The target was a dTDP-4-dehydrorhamnose 3,5-epimerase from the Patescibacteria group.

Target sequence: MKKEIAKKVLTKDSSGRENGFLLEILKSLDGKKTEVYLISATPKSSKGFHLHRRRASRYVCVRGSVRVTGYEFRNGAWEREVITLDSIGDSLYIPTNVATLIENIGEEDVWLINCPIPAYDSQDKDEQVEYSLDELKKGVRK

Starting minibinder sequence: GKSLSLSELKENFVLTPELQASIQSAIDTMKARLAAGELSDDEEENTIELFAFVTSKKSGKEKALAFRIYPDSSEVEVEEV

This is the structural model for those sequences.
Amino acid sequence: MKKEIAKKVLTKDSSGRENGFLLEILKSLDGKKTEVYLISATPKSSKGFHLHRRRASRYVCVRGSVRVTGYEFRNGAWEREVITLDSIGDSLYIPTNVATLIENIGEEDVWLINCPIPAYDSQDKDEQVEYSLDELKKGVRK
Amino acid sequence: GKSLSLSELKENFVLTPELQASIQSAIDTMKARLAAGELSDDEEENTIELFAFVTSKKSGKEKALAFRIYPDSSEVEVEEV
Repeated sequence: MKKEIAKKVLTKDSSGRENGFLLEILKSLDGKKTEVYLISATPKSSKGFHLHRRRASRYVCVRGSVRVTGYEFRNGAWEREVITLDSIGDSLYIPTNVATLIENIGEEDVWLINCPIPAYDSQDKDEQVEYSLDELKKGVRK
Repeated sequence: GKSLSLSELKENFVLTPELQASIQSAIDTMKARLAAGELSDDEEENTIELFAFVTSKKSGKEKALAFRIYPDSSEVEVEEV
């Protein structure tokens, strides 16, 4: 997984007074169909582990704090990485074949923008796979 | 869990060269982060964990092991899972 910072531009009115910002969530890639989702997680809740076989994802944190735990099978081992997104514009690229858990470790709702690459295909029935932590510990590969 | 050096791990378990390289890379990564002052306030970010099946050299039996690497040690915590 790769942590990044989404492009944030502070905006001003014609008098030079700050009036907000814009945040670049997604820049369209080379004619590929795109989708954008808002994900919310309530305080202390979790979602996953989810693994995408054929879709990478980009998360952009727009509210709250989230811990993201990813397991990738490399060199005969499930290797764990943990990344926290806690500021507006903190983003995370998640490759294919990373079993991902998101956890809201804070006291407010987390809002994440999710940009899958490519967009969801309802005909691709085996694309998303669920893991438990116990399955990962036991070296299960689905 | 028991803490072992990579050399001690090789004495006790059959490790592929690729898994040895992954463990050493994890050790080096955590040491580099500590030296640079780049540790997170979330201690879970400051730990690398690997789950693998390895053969014990003593028993010849395959074991499911967790390997945990912390920033303040060059040793690896090992636990059967």

All structures and binding outcomes described here are computational predictions, and none was measured experimentally.

## Variant 1: E49Y and A52L

With E49Y and A52L, the binder was far less likely to bind, by the model, than the starting sequence. Both mutations lay in its second strand. Glu49 had hydrogen-bonded to target Tyr71 and paired backbone to backbone with Arg80, while Ala52 had rested against target Ala77. Tyrosine removed a negative charge beside an arginine, and both replacements added bulk. No reliable complex was predicted, so the damage could not be traced to either site.

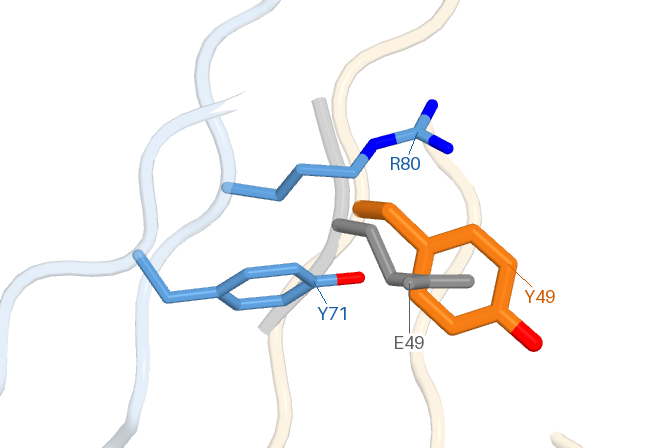
E49Y is overlaid on the parent pose near Tyr71 and Arg80, with the old side chain gray, the new one orange and target residues blue. Throughout, dashed lines are the polar contacts of just the one model drawn; the text follows the consensus of the predictions, so the two can differ.

## Variant 2: E45Q and A52Y

The calculation strongly disfavored E45Q with A52Y. Glu45, in a binder loop, had lain against target Val82, Ile83 and Thr84 and hydrogen-bonded to both the backbone and side chain of Thr84. Glutamine has similar reach but no charge, which may have weakened those bonds. Alternatively, the ring at position 52 may have fitted poorly against target Ala77. The binder's placement was too uncertain to distinguish these explanations.

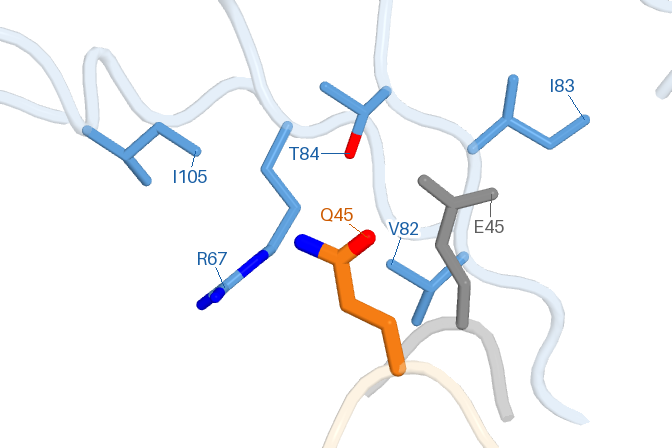
E45Q is superimposed on the parent pose beside target Arg67, Val82, Ile83 and Thr84.

## Variant 3: E44P and E45D

The loop mutations E44P and E45D together scored far below the parent sequence, with no dependable pose. Binder Glu44 had formed a salt bridge with target Arg80 and contacted Arg67 and Val82. Proline cannot supply that charge and restricts the backbone. Aspartate kept the charge at position 45 but, being one carbon shorter, may not have reached target Thr84.

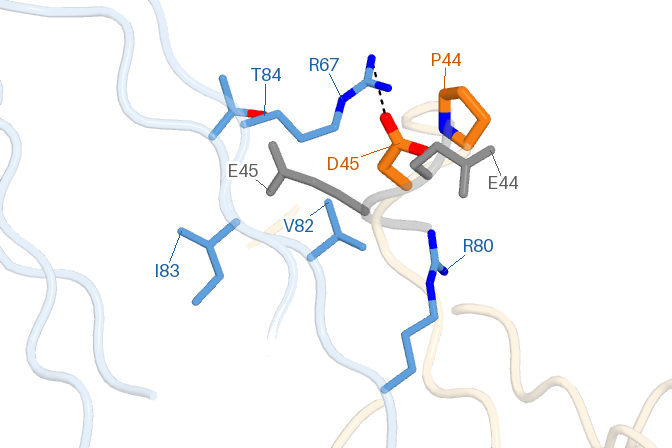
E44P and E45D are shown with target Arg67, Arg80, Val82, Ile83 and Thr84.

## Variant 4: D42I and E45Y

Combining D42I with E45Y made binding much less likely, by the model. Binder Asp42 had made a salt bridge to target Arg67 and, like Glu45, a hydrogen bond to Thr84. Isoleucine can form neither through its side chain, and tyrosine is a bulky, neutral substitute for glutamate. Removing both carboxylates plausibly unmoored the loop, although no credible complex was available to show this.

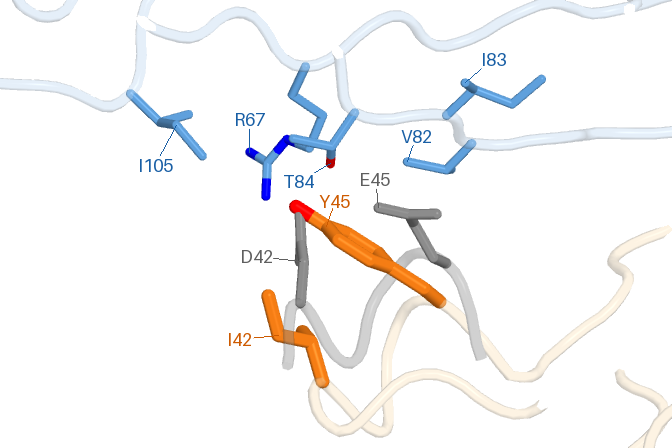
D42I and E45Y appear alongside target Arg67, Val82, Ile83 and Thr84.

## Variant 5: E44H and F51L

The calculation favored E44H with F51L, and this variant became the parent sequence. In the binder loop, His44 gave up the glutamate's salt bridge to target Arg80 but hydrogen-bonded to Arg67, still packing against that residue and Val82. In the second strand, Leu51 retained the phenylalanine's contacts with target Tyr71, Trp78, Leu136 and Lys137, including the backbone bond to Trp78. This largely hydrophobic patch therefore did not appear to need an aromatic partner. The gain could have come from either mutation.

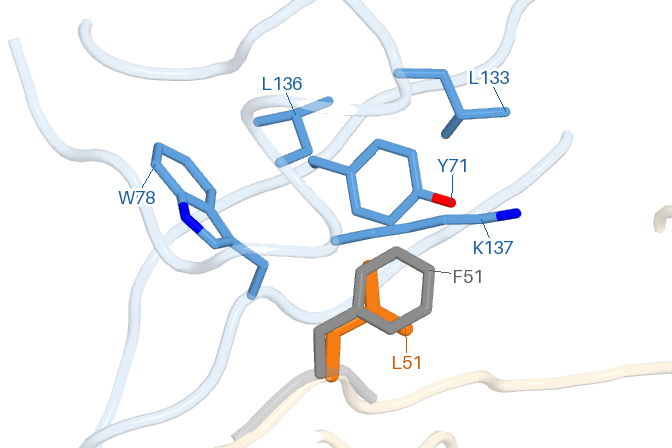
F51L is shown among target Tyr71, Trp78, Leu133, Leu136 and Lys137.

## Variant 6: L19D and R33E

The variant carrying L19D and R33E scored far below the new parent sequence and could not be placed reliably on the target. Both positions lay in the binder's second helix, where Leu19 had only grazed target Asn75 and Ala77, and Arg33 target Glu81. Such marginal contacts did not explain the loss. Replacing a hydrophobic residue with aspartate may have disturbed the binder's fold, and Glu33 may have been repelled by target Glu81.

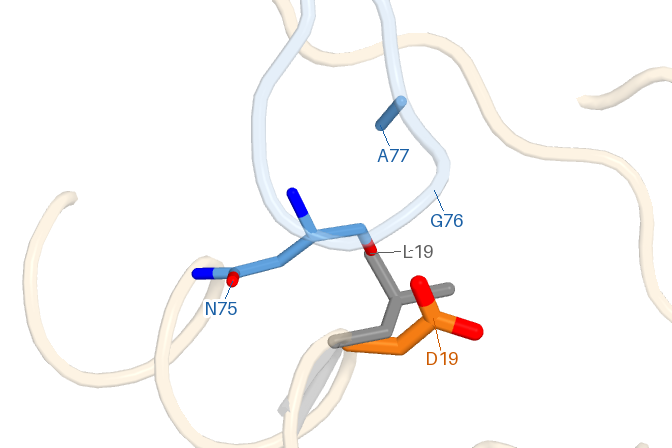
L19D is overlaid on the parent pose next to target Asn75, Gly76 and Ala77.

## Variant 7: L19V and E49Q

Although chemically conservative, L19V and E49Q were heavily disfavored by the calculation, which found no convincing pose. In the parent sequence, Glu49 now formed a salt bridge with target Arg80 as well as its hydrogen bond to Tyr71. Glutamine can hydrogen-bond but cannot pair charges. Valine, smaller than leucine and less suited to helices, offered another possible cause at binder position 19.

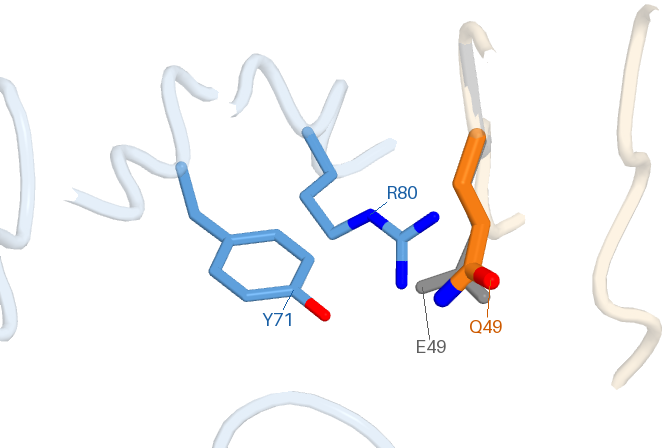
E49Q is superimposed on the parent pose with target Tyr71 and Arg80.

## Variant 8: D42A and I48W

By the model, D42A with I48W was far less likely to bind. Alanine removed the binder carboxylate that had engaged target Arg67 and Thr84. Ile48, in the second strand, had packed against target Glu79, and the much larger tryptophan may have crowded that contact. The resulting complex was too uncertain to interpret, as it had been when Asp42 was replaced in variant 4.

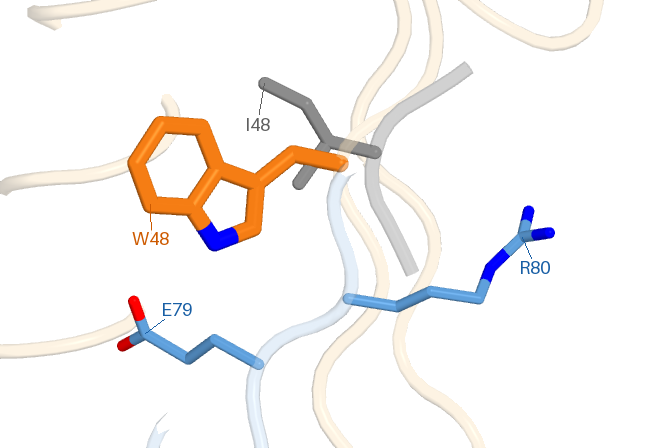
I48W is shown beside target Glu79 and Arg80.

## Variant 9: L19M and E45Y

L19M paired with E45Y also scored far below the parent sequence. Methionine kept binder position 19 hydrophobic, whereas tyrosine displaced the glutamate that had lain along target Val82 to Thr84 and bonded to the Thr84 backbone. E45Y had now failed to yield a trustworthy pose with different partner mutations, which cast suspicion on it without clearing L19M.

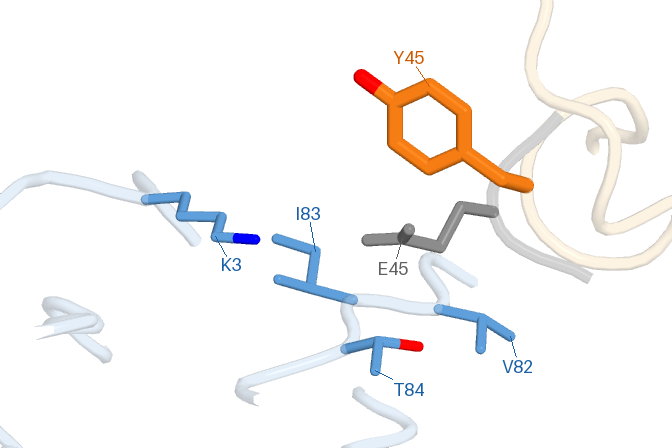
E45Y appears with target Lys3, Val82, Ile83 and Thr84.

## Variant 10: E49D and V81M

The calculation disfavored E49D and V81M by a wide margin and left the binding mode unresolved. Aspartate preserved the charge of binder Glu49, but its shorter side chain may have been unable to engage both target Tyr71 and Arg80. At the binder's C-terminus, Val81 had packed against target Lys137, and the longer, more flexible methionine could also have contributed.

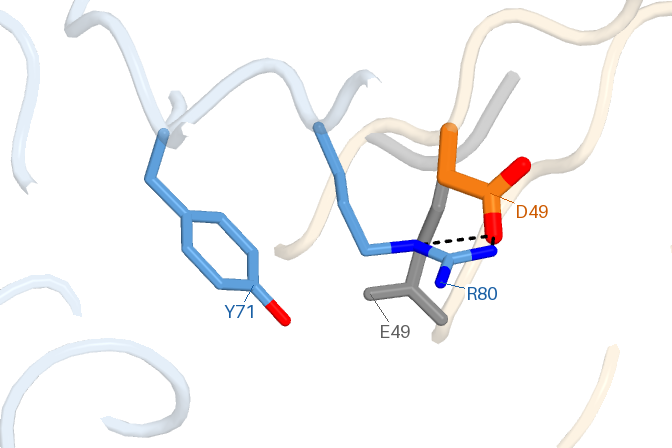
E49D is shown near target Tyr71 and Arg80.

## Variant 11: R33Q and E45K

Introducing R33Q and E45K left the binder much less likely to bind, by the model, and without a well-defined pose. Binder Arg33 had made little contact with the target, so E45K seemed the likelier cause. Lysine's amine cannot accept hydrogen bonds from target Thr84 as a carboxylate can, and it would bring positive charge toward target Arg67.

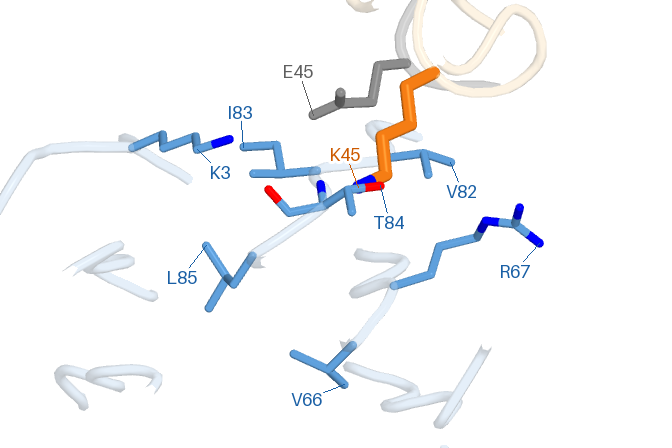
E45K is overlaid on the parent pose among target residues including Lys3, Arg67, Val82, Ile83 and Thr84.

## Variant 12: T47Y and V81N

T47Y with V81N scored above the parent sequence and replaced it. Thr47, in the binder loop, had scarcely reached target Arg80, whereas Tyr47 packed against it and formed a hydrogen bond. Aromatic rings commonly lie well against arginine. Asn81 kept the contact with target Lys137 and added a hydrogen bond to its backbone.

Nearby, binder His44 gained a backbone hydrogen bond to target Arg80 but lost contact with Val82. Binder Glu45 no longer packed against target Thr84, and Glu49 lost its salt bridge to Arg80. The new interactions apparently outweighed these losses, though the share of each mutation was unknown.

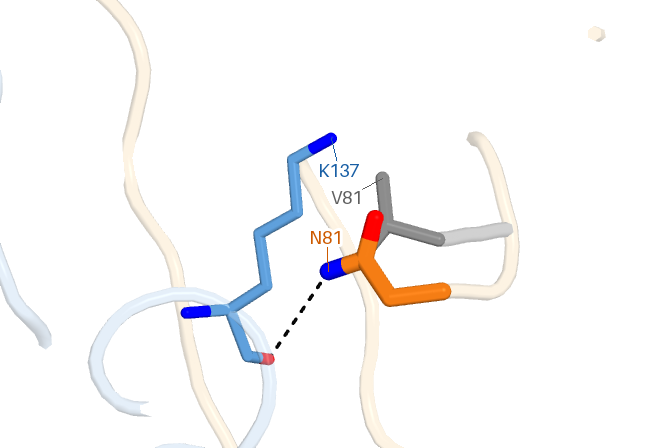
V81N is shown with target Lys137.

## Variant 13: L19V and E49Y

On the updated parent sequence, L19V and E49Y were strongly disfavored by the calculation, with no reliable complex. Even without its salt bridge, binder Glu49 had still bonded to target Tyr71 and lain against Arg80, and a rigid ring may have suited that space poorly. Each mutation had appeared in an earlier unsuccessful variant, so the weakly contacting helix position 19 remained equally suspect.

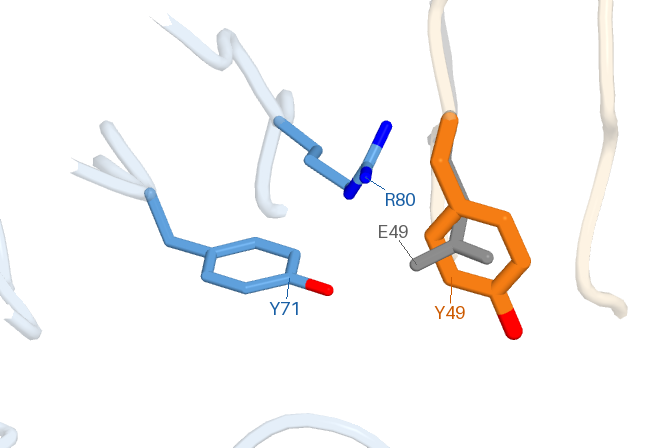
E49Y is superimposed on the parent pose beside target Tyr71 and Arg80.

## Variant 14: L19A and Y47P

A variant with L19A and Y47P scored far below the parent sequence and had no dependable placement. Proline removed the binder tyrosine that had packed against and hydrogen-bonded to target Arg80, and it may have distorted the loop leading into the second strand. Alanine removed most of the Leu19 side chain, possibly loosening the binder's own packing.

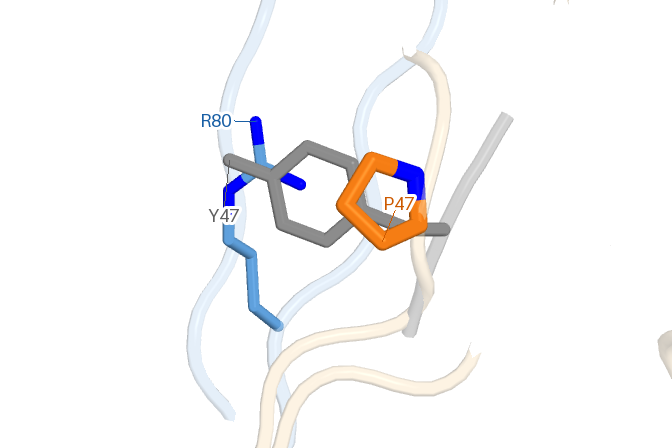
Y47P is overlaid on the parent pose next to target Arg80.

## Variant 15: H44D and E45M

The model rated H44D with E45M far less likely to bind. Here the new contacts could be examined. Binder Asp44 formed a salt bridge with target Arg67 and kept the backbone bond to Arg80. Met45, however, touched only target Val82, losing Ile83 and the hydrogen bonds to Thr84, and binder Asp42 also lost its bond to Thr84. Neither the added salt bridge nor a new contact between binder Ala64 and target Lys138 compensated, suggesting that polar anchoring at Thr84 mattered more.

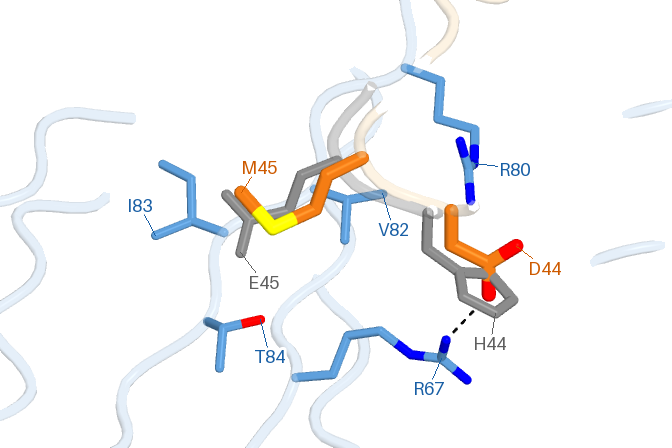
H44D and E45M are shown with target Arg67, Arg80, Val82, Ile83 and Thr84.

## Variant 16: S22A and A64Q

S22A and A64Q scored below the parent sequence, plainly but not drastically. In the binder's second helix, Ala22 still touched target Asn75 but lacked the serine's hydrogen bond to it. In the third strand, Ala64 had only brushed target Lys137, whereas Gln64 packed against Lys138. Binder Glu45 also regained packing on target Thr84. The lost hydrogen bond may have been worth more than the added packing, but the mutations were not tested separately.

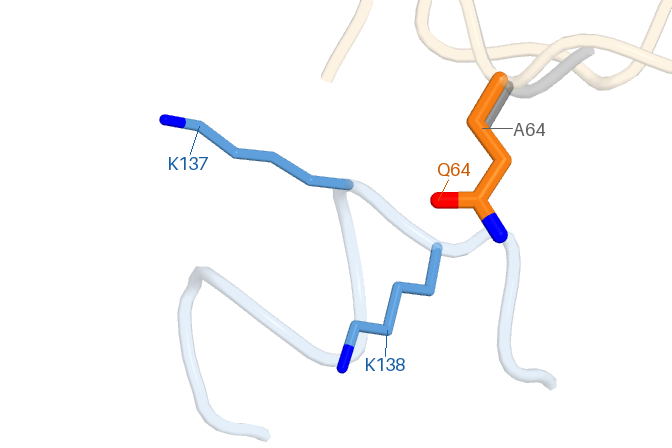
A64Q appears near target Lys137 and Lys138.

## Variant 17: A52M and F53K

The second-strand mutations A52M and F53K were favored by the calculation and carried into the parent sequence. Met52 packed against target Ala77, as alanine had. Lys53 kept the phenylalanine's contact with target Lys138 but not with Gly139. Binder Ala64 came to rest against Lys138, while Leu51 lost its packing on target Trp78 but retained the backbone bond.

These shifts did not clearly explain the gain, particularly with lysine placed beside lysine. They did show that position 52 could accommodate a larger, flexible residue, so bulk there was not necessarily what had harmed variants 1 and 2.

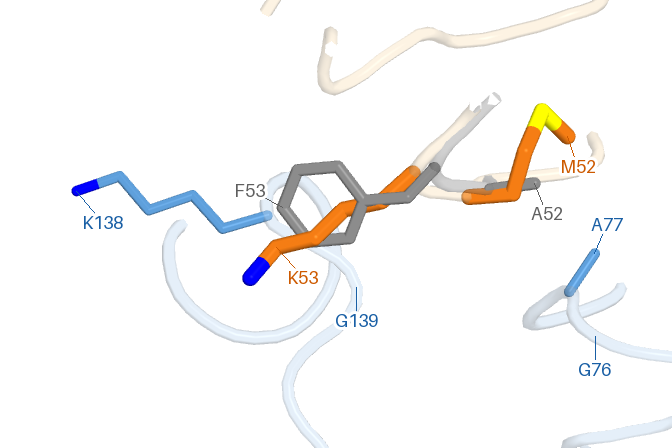
A52M and F53K are shown with target Gly76, Ala77, Lys138 and Gly139.

## Variant 18: E18M and Y47F

E18M with Y47F scored about level with the parent sequence, which was retained. In the binder's second helix, Met18 packed against target Asn75 just as glutamate had. Phe47 lost the tyrosine's side-chain hydrogen bond to target Arg80 but kept the packing and a backbone bond. Unless the mutations offset each other, neither the charge at position 18 nor the hydroxyl at position 47 was important.

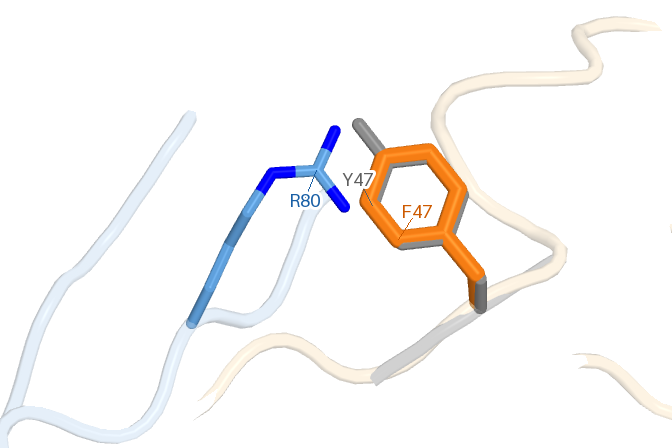
Y47F is shown beside target Arg80.

## Final design and target preferences

The best design was variant 17, carrying E44H, T47Y, F51L, A52M, F53K and V81N. By the model, it was far more likely to bind than the starting sequence, and its interface was predicted with confidence.

Final sequence: GKSLSLSELKENFVLTPELQASIQSAIDTMKARLAAGELSDDEHENYIELLMKVTSKKSGKEKALAFRIYPDSSEVEVEEN

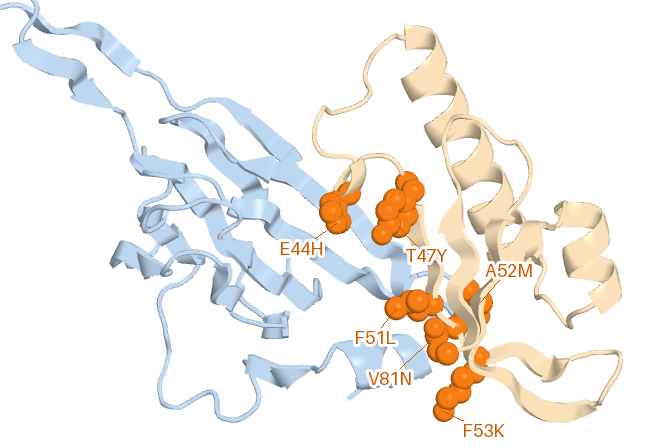
The whole final complex is shown with the target pale blue, the binder pale orange and side chains that differ from the start as orange spheres.

The predictions favored a binder strand paired with the target backbone at Trp78 and Arg80, preceded by a loop with polar anchors. These were Asp42, facing target Arg67 and Thr84, and Glu45, facing Thr84, with Glu49 in the strand reaching Tyr71. The preferred design also had histidine at position 44 against target Arg67, an aromatic ring at 47 against Arg80, and leucine at 51 against Tyr71, Leu136 and Lys137. At the edges, it used Ser22 and Asn81 to hydrogen-bond to target Asn75 and Lys137, respectively, and long, flexible side chains at positions 52 and 53.

The calculations argued against replacing binder Asp42, Glu45 or Glu49, even with close relatives in the case of the glutamates, and against proline at positions 44 and 47. Every variant altering Leu19 or Arg33 also fared badly, despite their slight contact with the target. Because all mutations were made in pairs, these preferences remained inferences about individual positions.